The target is bacterial methylglyoxal synthase.

Target sequence: MNIALVAHDNLKHDIIEWALFNKGTLQKHVIYATGTTGRLLQEKGFGVHCLKSGPLGGDQQIGAMIAEGKLDILFFFVDPMAQQPHEPDITALRRICDTYRIPIATNRQTADFIISSPLFEGYIHELPDWSKYQNRKL

Starting binder sequence: MSLYEKAKRASRKLEKAVDEGASVAELKRLKYRLYILLRKFRFDMDTGIYTDPDGNRVTTKKNPKNSDYPYVVEIQ

The predicted pose of the binder on its target:
Amino acid sequence: MNIALVAHDNLKHDIIEWALFNKGTLQKHVIYATGTTGRLLQEKGFGVHCLKSGPLGGDQQIGAMIAEGKLDILFFFVDPMAQQPHEPDITALRRICDTYRIPIATNRQTADFIISSPLFEGYIHELPDWSKYQNRKL
Amino acid sequence: MSLYEKAKRASRKLEKAVDEGASVAELKRLKYRLYILLRKFRFDMDTGIYTDPDGNRVTTKKNPKNSDYPYVVEIQ
Repeated sequence: MNIALVAHDNLKHDIIEWALFNKGTLQKHVIYATGTTGRLLQEKGFGVHCLKSGPLGGDQQIGAMIAEGKLDILFFFVDPMAQQPHEPDITALRRICDTYRIPIATNRQTADFIISSPLFEGYIHELPDWSKYQNRKL
Repeated sequence: MSLYEKAKRASRKLEKAVDEGASVAELKRLKYRLYILLRKFRFDMDTGIYTDPDGNRVTTKKNPKNSDYPYVVEIQ
């Protein structure tokens, strides 16, 4: 699977702890991470592809991967009190995840349910067929 | 029992369950129990080290028999 890890600044501590605890499971897959999260995980020997930070387009890189069918699961630890313009945009990513049926975890408890699920092992992402929408007469 | 001692005990139970070929459901339950104990530690994201309120320090390692189920190692 192709899996992305993203966190708002105040949740970076949590996603790094979660990822390191689950390192053995996550390292069976191709991992992408944005900004400082990716760099810190790399420094701990985590096999991870570092994307740009949110302000430099990291969330847009993830959105493009979703639209191209190149991402299977998104872990995006959201700070509901974050009001900084440099924080990655959850609204746009949630919408594209819903369009392409991408499982998304926006908090650690949801992430724990996803990674602990028997369905996580052998998960095959099936892209929705939007051909009727794409071929609609305007 | 200290938080450190609880985490070491949970870790040893998980290791033993891996060695004995326990069901996936039991392994995931034991892994989750270890995780909720470690969540009560202070975690340093720069080092990956957990410290309990008494100053005991641990980290996690991959189990060579099954990397899905980590175990706890004491740091001096």

Every structure and binding outcome here is a computed prediction, unsupported by experiment.

Problem: Is predicted binding enhanced by K28→Q/R39→I, in the binder's second helix?

Solution: No, it is essentially unaltered. Binder Q28 still rests against target S116 but loses the hydrogen bond to its backbone, and I39 gives up the arginine's salt bridges to target D14 and E17. These polar links appear dispensable, though new packing of binder Y35 on target W18 may compensate. The starting design remains the baseline.

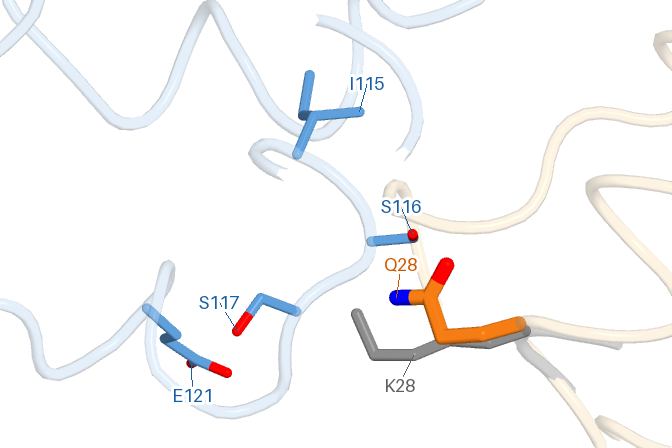
K28→Q beside target I115, S116, S117 and E121, with the old side chain gray, the new one orange and target residues blue. In every panel, a dashed line is a polar contact in that particular model; some don't hold up in repeat predictions, and the text doesn't count them.

Problem: Does the loop replacement S67→P undermine what the baseline does well?

Solution: No, this candidate is predicted to keep pace. Proline loses the serine's hydrogen bond to the backbone of target G24 but still lies against that residue, suggesting that the bond matters little. Serine stays.

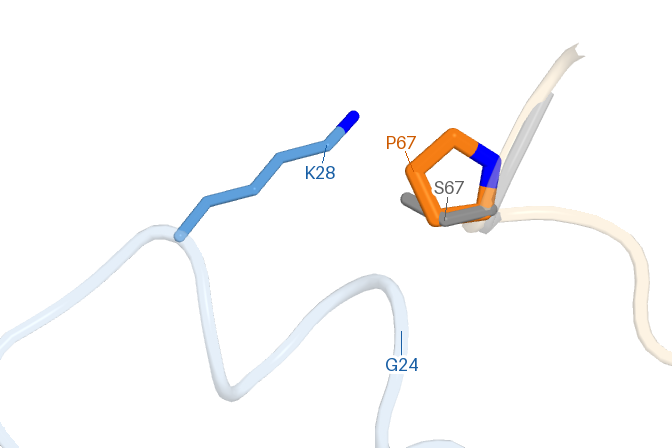
S67→P with target G24 and K28.

Problem: Is K62→Y, in a binder loop, a gain-of-affinity replacement?

Solution: Yes, predicted affinity improves, and this candidate becomes the baseline. The tyrosine only grazes target G24, where the lysine packed, so local contacts do not explain the gain. A new hydrogen bond between binder Y35 and target D112 may contribute.

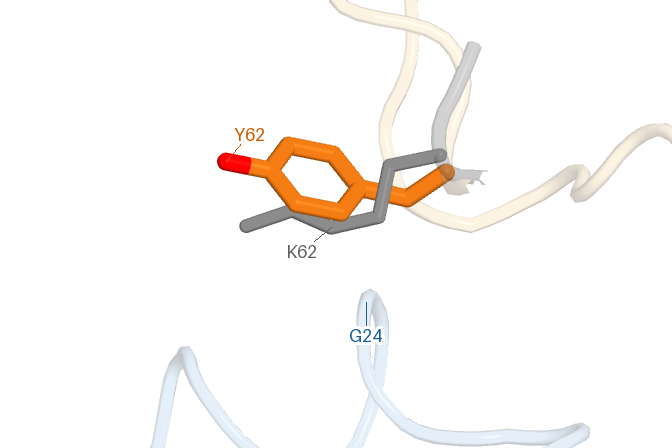
K62→Y with target G24.

Problem: Suppose T59→V/T60→I is present in the third strand. Does the design become a poorer binder?

Solution: No, it is predicted to be a better one, and both replacements join the baseline. Binder position 59 has no lasting target contact either way. T60 only brushes target L20 and F21, whereas I60 packs against F21, and binder Y62 gains a hydrogen bond to the backbone of L20. Nonpolar cover for the aromatic ring plausibly helps, although neither replacement is tested alone.

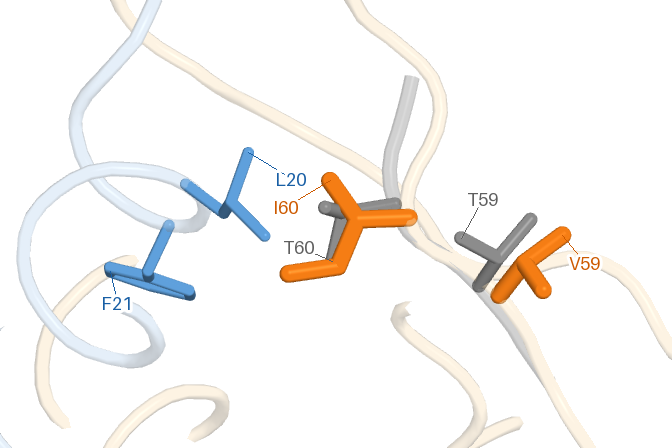
T59→V/T60→I with target L20 and F21.

Problem: Is F43→W/D68→Y likely to gain or lose affinity?

Solution: It is predicted to lose a great deal. In the first strand, W43 keeps the phenylalanine's contacts with target H13, I16, E17 and L20. In a loop, Y68 trades a hydrogen bond to target T25 and a salt bridge to target K28 for packing. Either the lost polar pairing or the added bulk could be responsible.

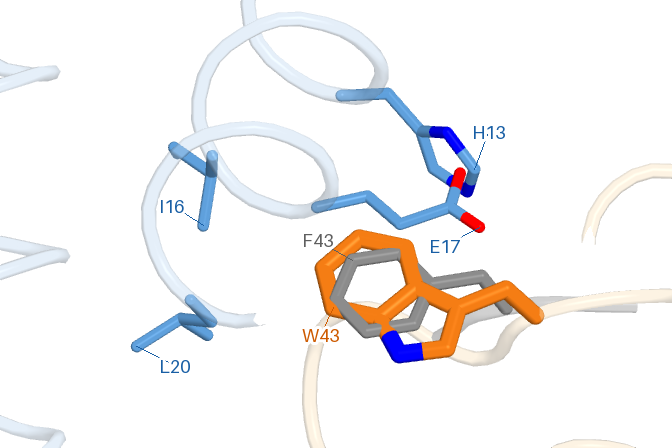
F43→W with target H13, I16, E17 and L20.

Problem: How does the loop replacement M45→P affect binding?

Solution: Unfavourably: modelled binding suffers. Proline still touches target H13 and I16, but the backbone hydrogen bond to target K44 disappears. Its rigid ring and lack of an amide hydrogen may suit this loop poorly.

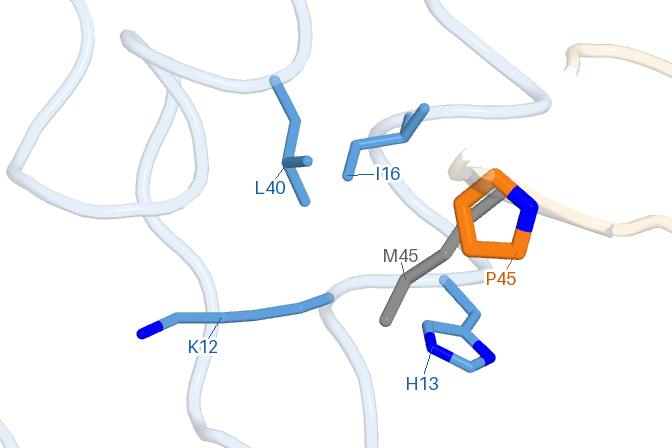
M45→P with target K12, H13, I16 and L40.

Problem: Is binding enhanced by Y50→R/P70→F?

Solution: No, predicted binding is greatly diminished. In the second strand, R50 exchanges the tyrosine's hydrogen bond to target E17 for a salt bridge and reaches target F21, which loop residue 70 still touches. Binder K31 and L34 lose F21, however, and binder R39 loses E17. The newcomers may be displacing established partners.

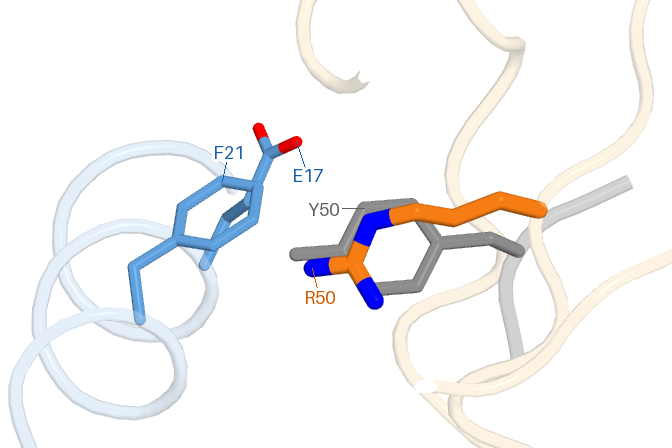
Y50→R with target E17 and F21.

Problem: Does L38→F, in the second helix, undermine the baseline?

Solution: Yes, severely, according to the prediction. Phenylalanine meets target F21 just as leucine does, but binder L34 loses its own contact with that ring. The space around F21 seems too tight for a larger side chain here.

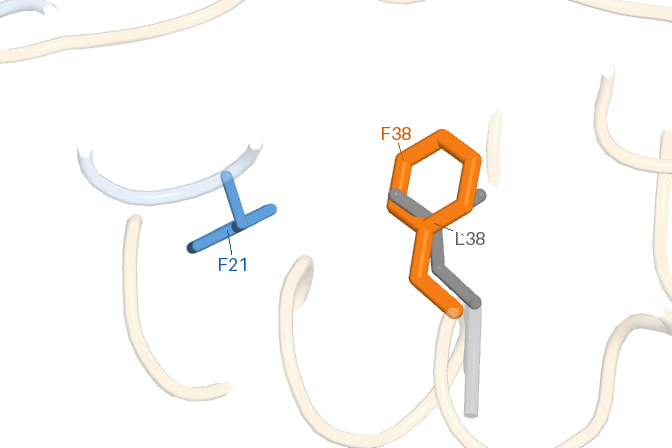
L38→F with target F21.

Problem: Is M45→D a gain-of-affinity replacement?

Solution: No, it sharply reduces computed affinity. Aspartate keeps the backbone bond to target K44 and the contact with target H13, but neither it nor binder F43 now packs against target I16. A short, charged side chain is probably a poor substitute for methionine over this nonpolar spot.

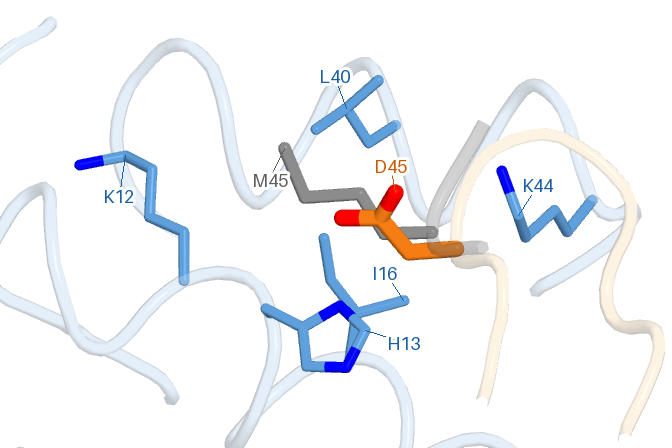
M45→D with target K12, H13, I16, L40 and K44.

Problem: Suppose the binder carries K28→I. Does it become a poorer binder?

Solution: Yes, it is predicted to be poorer. Isoleucine lies against target S116 and P118 but cannot make the lysine's hydrogen bond to the S116 backbone. The earlier glutamine candidate lacks that bond too and holds level, so the cost may come from isoleucine's branched, nonpolar character.

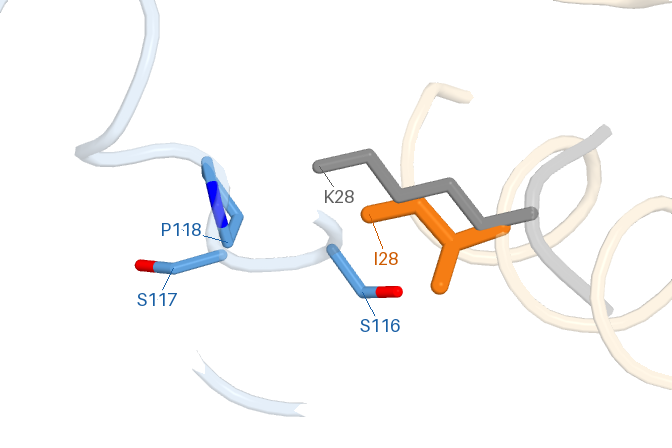
K28→I with target S116, S117 and P118.

Problem: Is the loop replacement P70→Y likely to gain or lose affinity?

Solution: A large loss is expected. Tyrosine keeps the proline's contact with target F21, but binder L34 and L38 lose theirs, and binder R39 parts from target E17. As in the F70 candidate, a big ring here seems to push the second helix off its contacts.

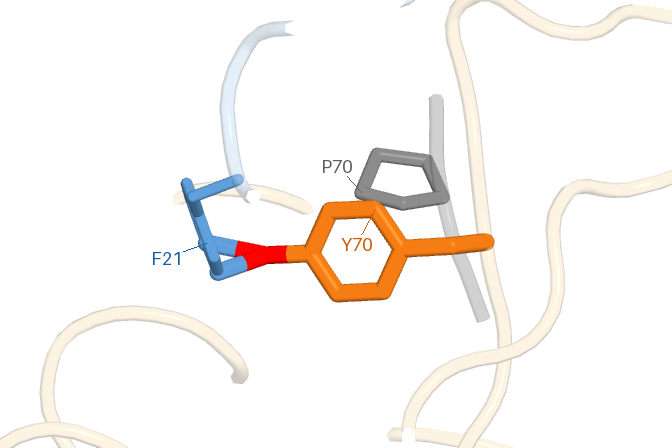
P70→Y with target F21.

Problem: What is the effect of F43→S/M45→F on binding?

Solution: It is strongly unfavourable in the prediction. No reliable bound arrangement emerges, so new contacts cannot be read. In the baseline, both residues cover target H13 and I16. Serine removes much of that nonpolar surface and phenylalanine is less pliable than methionine, but their effects cannot be separated.

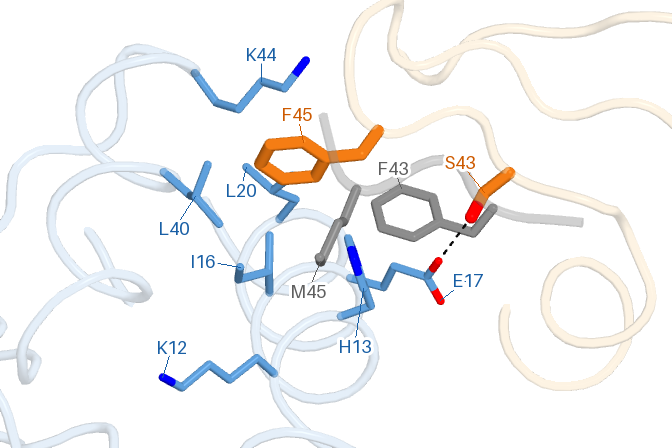
F43→S/M45→F with target residues including H13, I16, E17, L20 and K44.

Problem: Does Y62→A undermine what the baseline already does well?

Solution: No, predicted binding keeps pace, and tyrosine stays. Alanine gives up the hydrogen bond to the backbone of target L20 and the packing against target K23 at no evident cost. The earlier gain at this position may therefore owe more to removing lysine than to adding tyrosine.

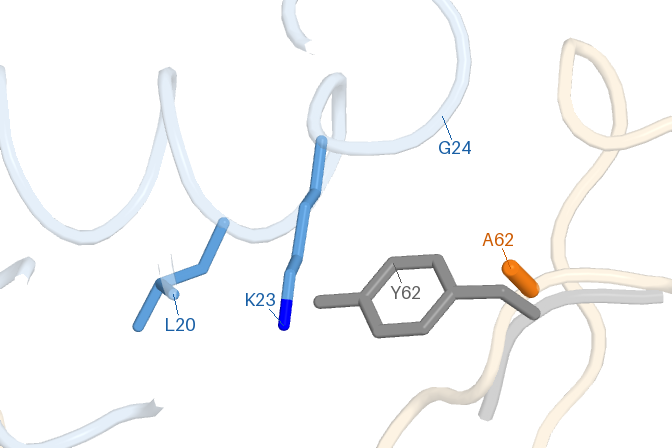
Y62→A with target L20, K23 and G24.

Problem: Does L34→K/S67→A bring a gain of affinity?

Solution: No, predicted affinity falls steeply, and the binder cannot be placed with confidence. In the baseline, helix residue L34 packs against target F21, and S67 bonds to target G24. Since proline is tolerated at 67, a charge beside F21 is the likelier cause, though it is not isolated.

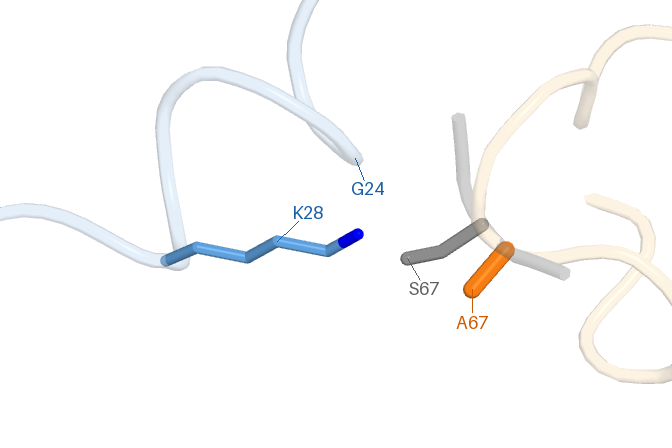
S67→A with target G24 and K28, the candidate laid onto the baseline's pose.

Problem: Suppose R39→K is present in the second helix. Does the design become a poorer binder?

Solution: No, it is modelled as about equally good, and arginine stays. Lysine still lies against the like-charged target R108 but loses the salt bridge to target E17. As with the I39 candidate, that bridge appears optional.

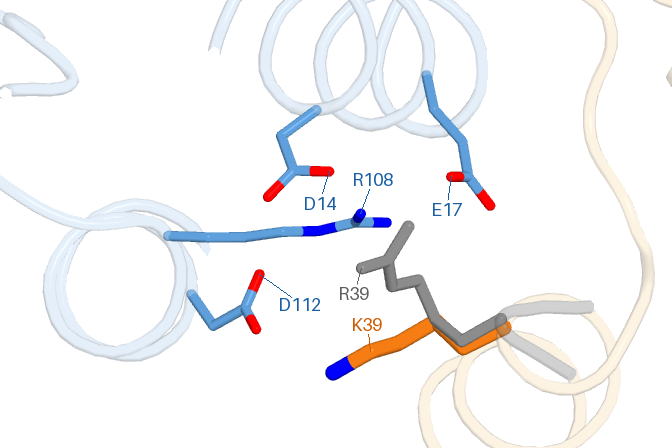
R39→K with target D14, E17, R108 and D112.

Problem: Is K31→F/S67→T likely to gain or lose affinity?

Solution: It is expected to lose heavily, and it yields no trustworthy model of the complex. Baseline K31, in the second helix, packs against target F21 and hydrogen bonds to target N22. Phenylalanine cannot make that bond, while threonine keeps a hydroxyl at 67, so suspicion falls tentatively on position 31.

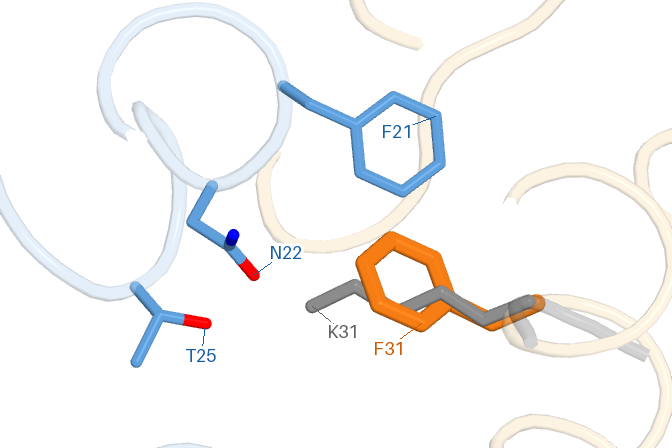
K31→F with target F21, N22 and T25.

Problem: How does K31→L affect binding?

Solution: Very unfavourably: predicted binding suffers badly. Leucine preserves the packing against target F21 but loses the bond to target N22. Further away, binder F43 loses both its backbone bond and its packing with target H13. The lysine's polar tip may help to position the whole binder.

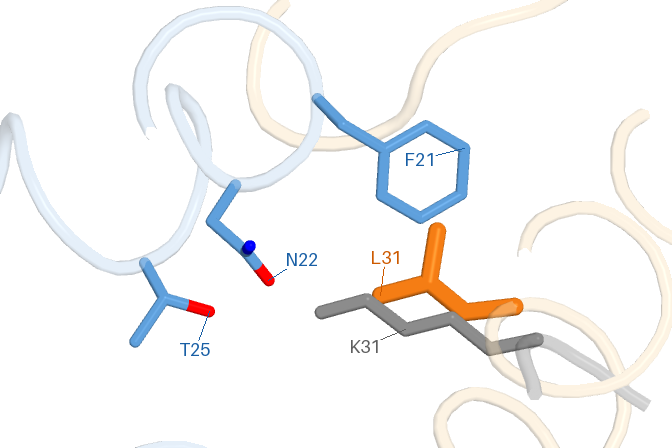
K31→L with target F21, N22 and T25.

Problem: Is binding enhanced by R39→E?

Solution: No, computed binding is much diminished. Glutamate forms a salt bridge with target R108 in place of the arginine's bridge to target E17. Because the isoleucine and lysine candidates tolerate losing that link, the likelier trouble is a negative charge near the acidic target residues D14 and E17.

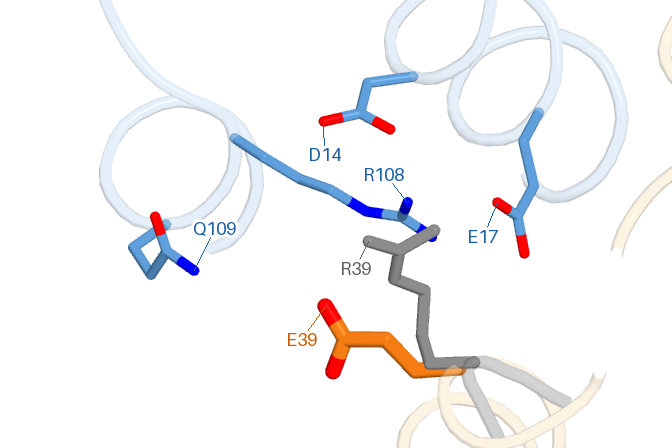
R39→E with target D14, E17, R108 and Q109.

The best design overall carries T59→V/T60→I/K62→Y. It is predicted to bind far better than the starting design, with a confidently modelled interface.

Final binder sequence: MSLYEKAKRASRKLEKAVDEGASVAELKRLKYRLYILLRKFRFDMDTGIYTDPDGNRVVIKYNPKNSDYPYVVEIQ

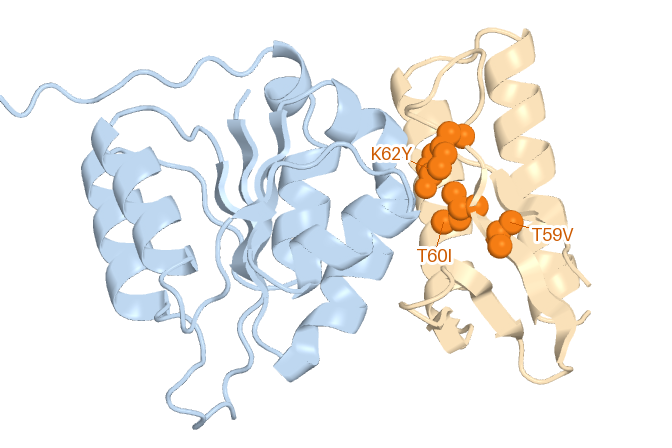
The whole final complex, with the target pale blue, the binder pale orange and the side chains that differ from the start as orange spheres.

What does this target want from a binder? The predictions favour a close-fitting nonpolar collar around target F21, formed by binder L34, Y35, L38, I60, P70 and the stem of K31, whose tip bonds to target N22. They also favour binder F43 and a flexible, nonpolar M45 over target H13 and I16, with backbone hydrogen bonds to target H13 and K44. Binder Y50 and D68 supply polar contacts that seem worth keeping, although each is changed only alongside another replacement.

Other binder positions allow more freedom: 62 accepts tyrosine or alanine, 67 serine or proline, and 39 a positive or nonpolar side chain, while 28 seems to prefer a polar one. The predictions disfavour aromatic rings at 38 or 70, a purely nonpolar residue at 31, proline or aspartate at 45, glutamate at 39 and, less certainly, a charge at 34.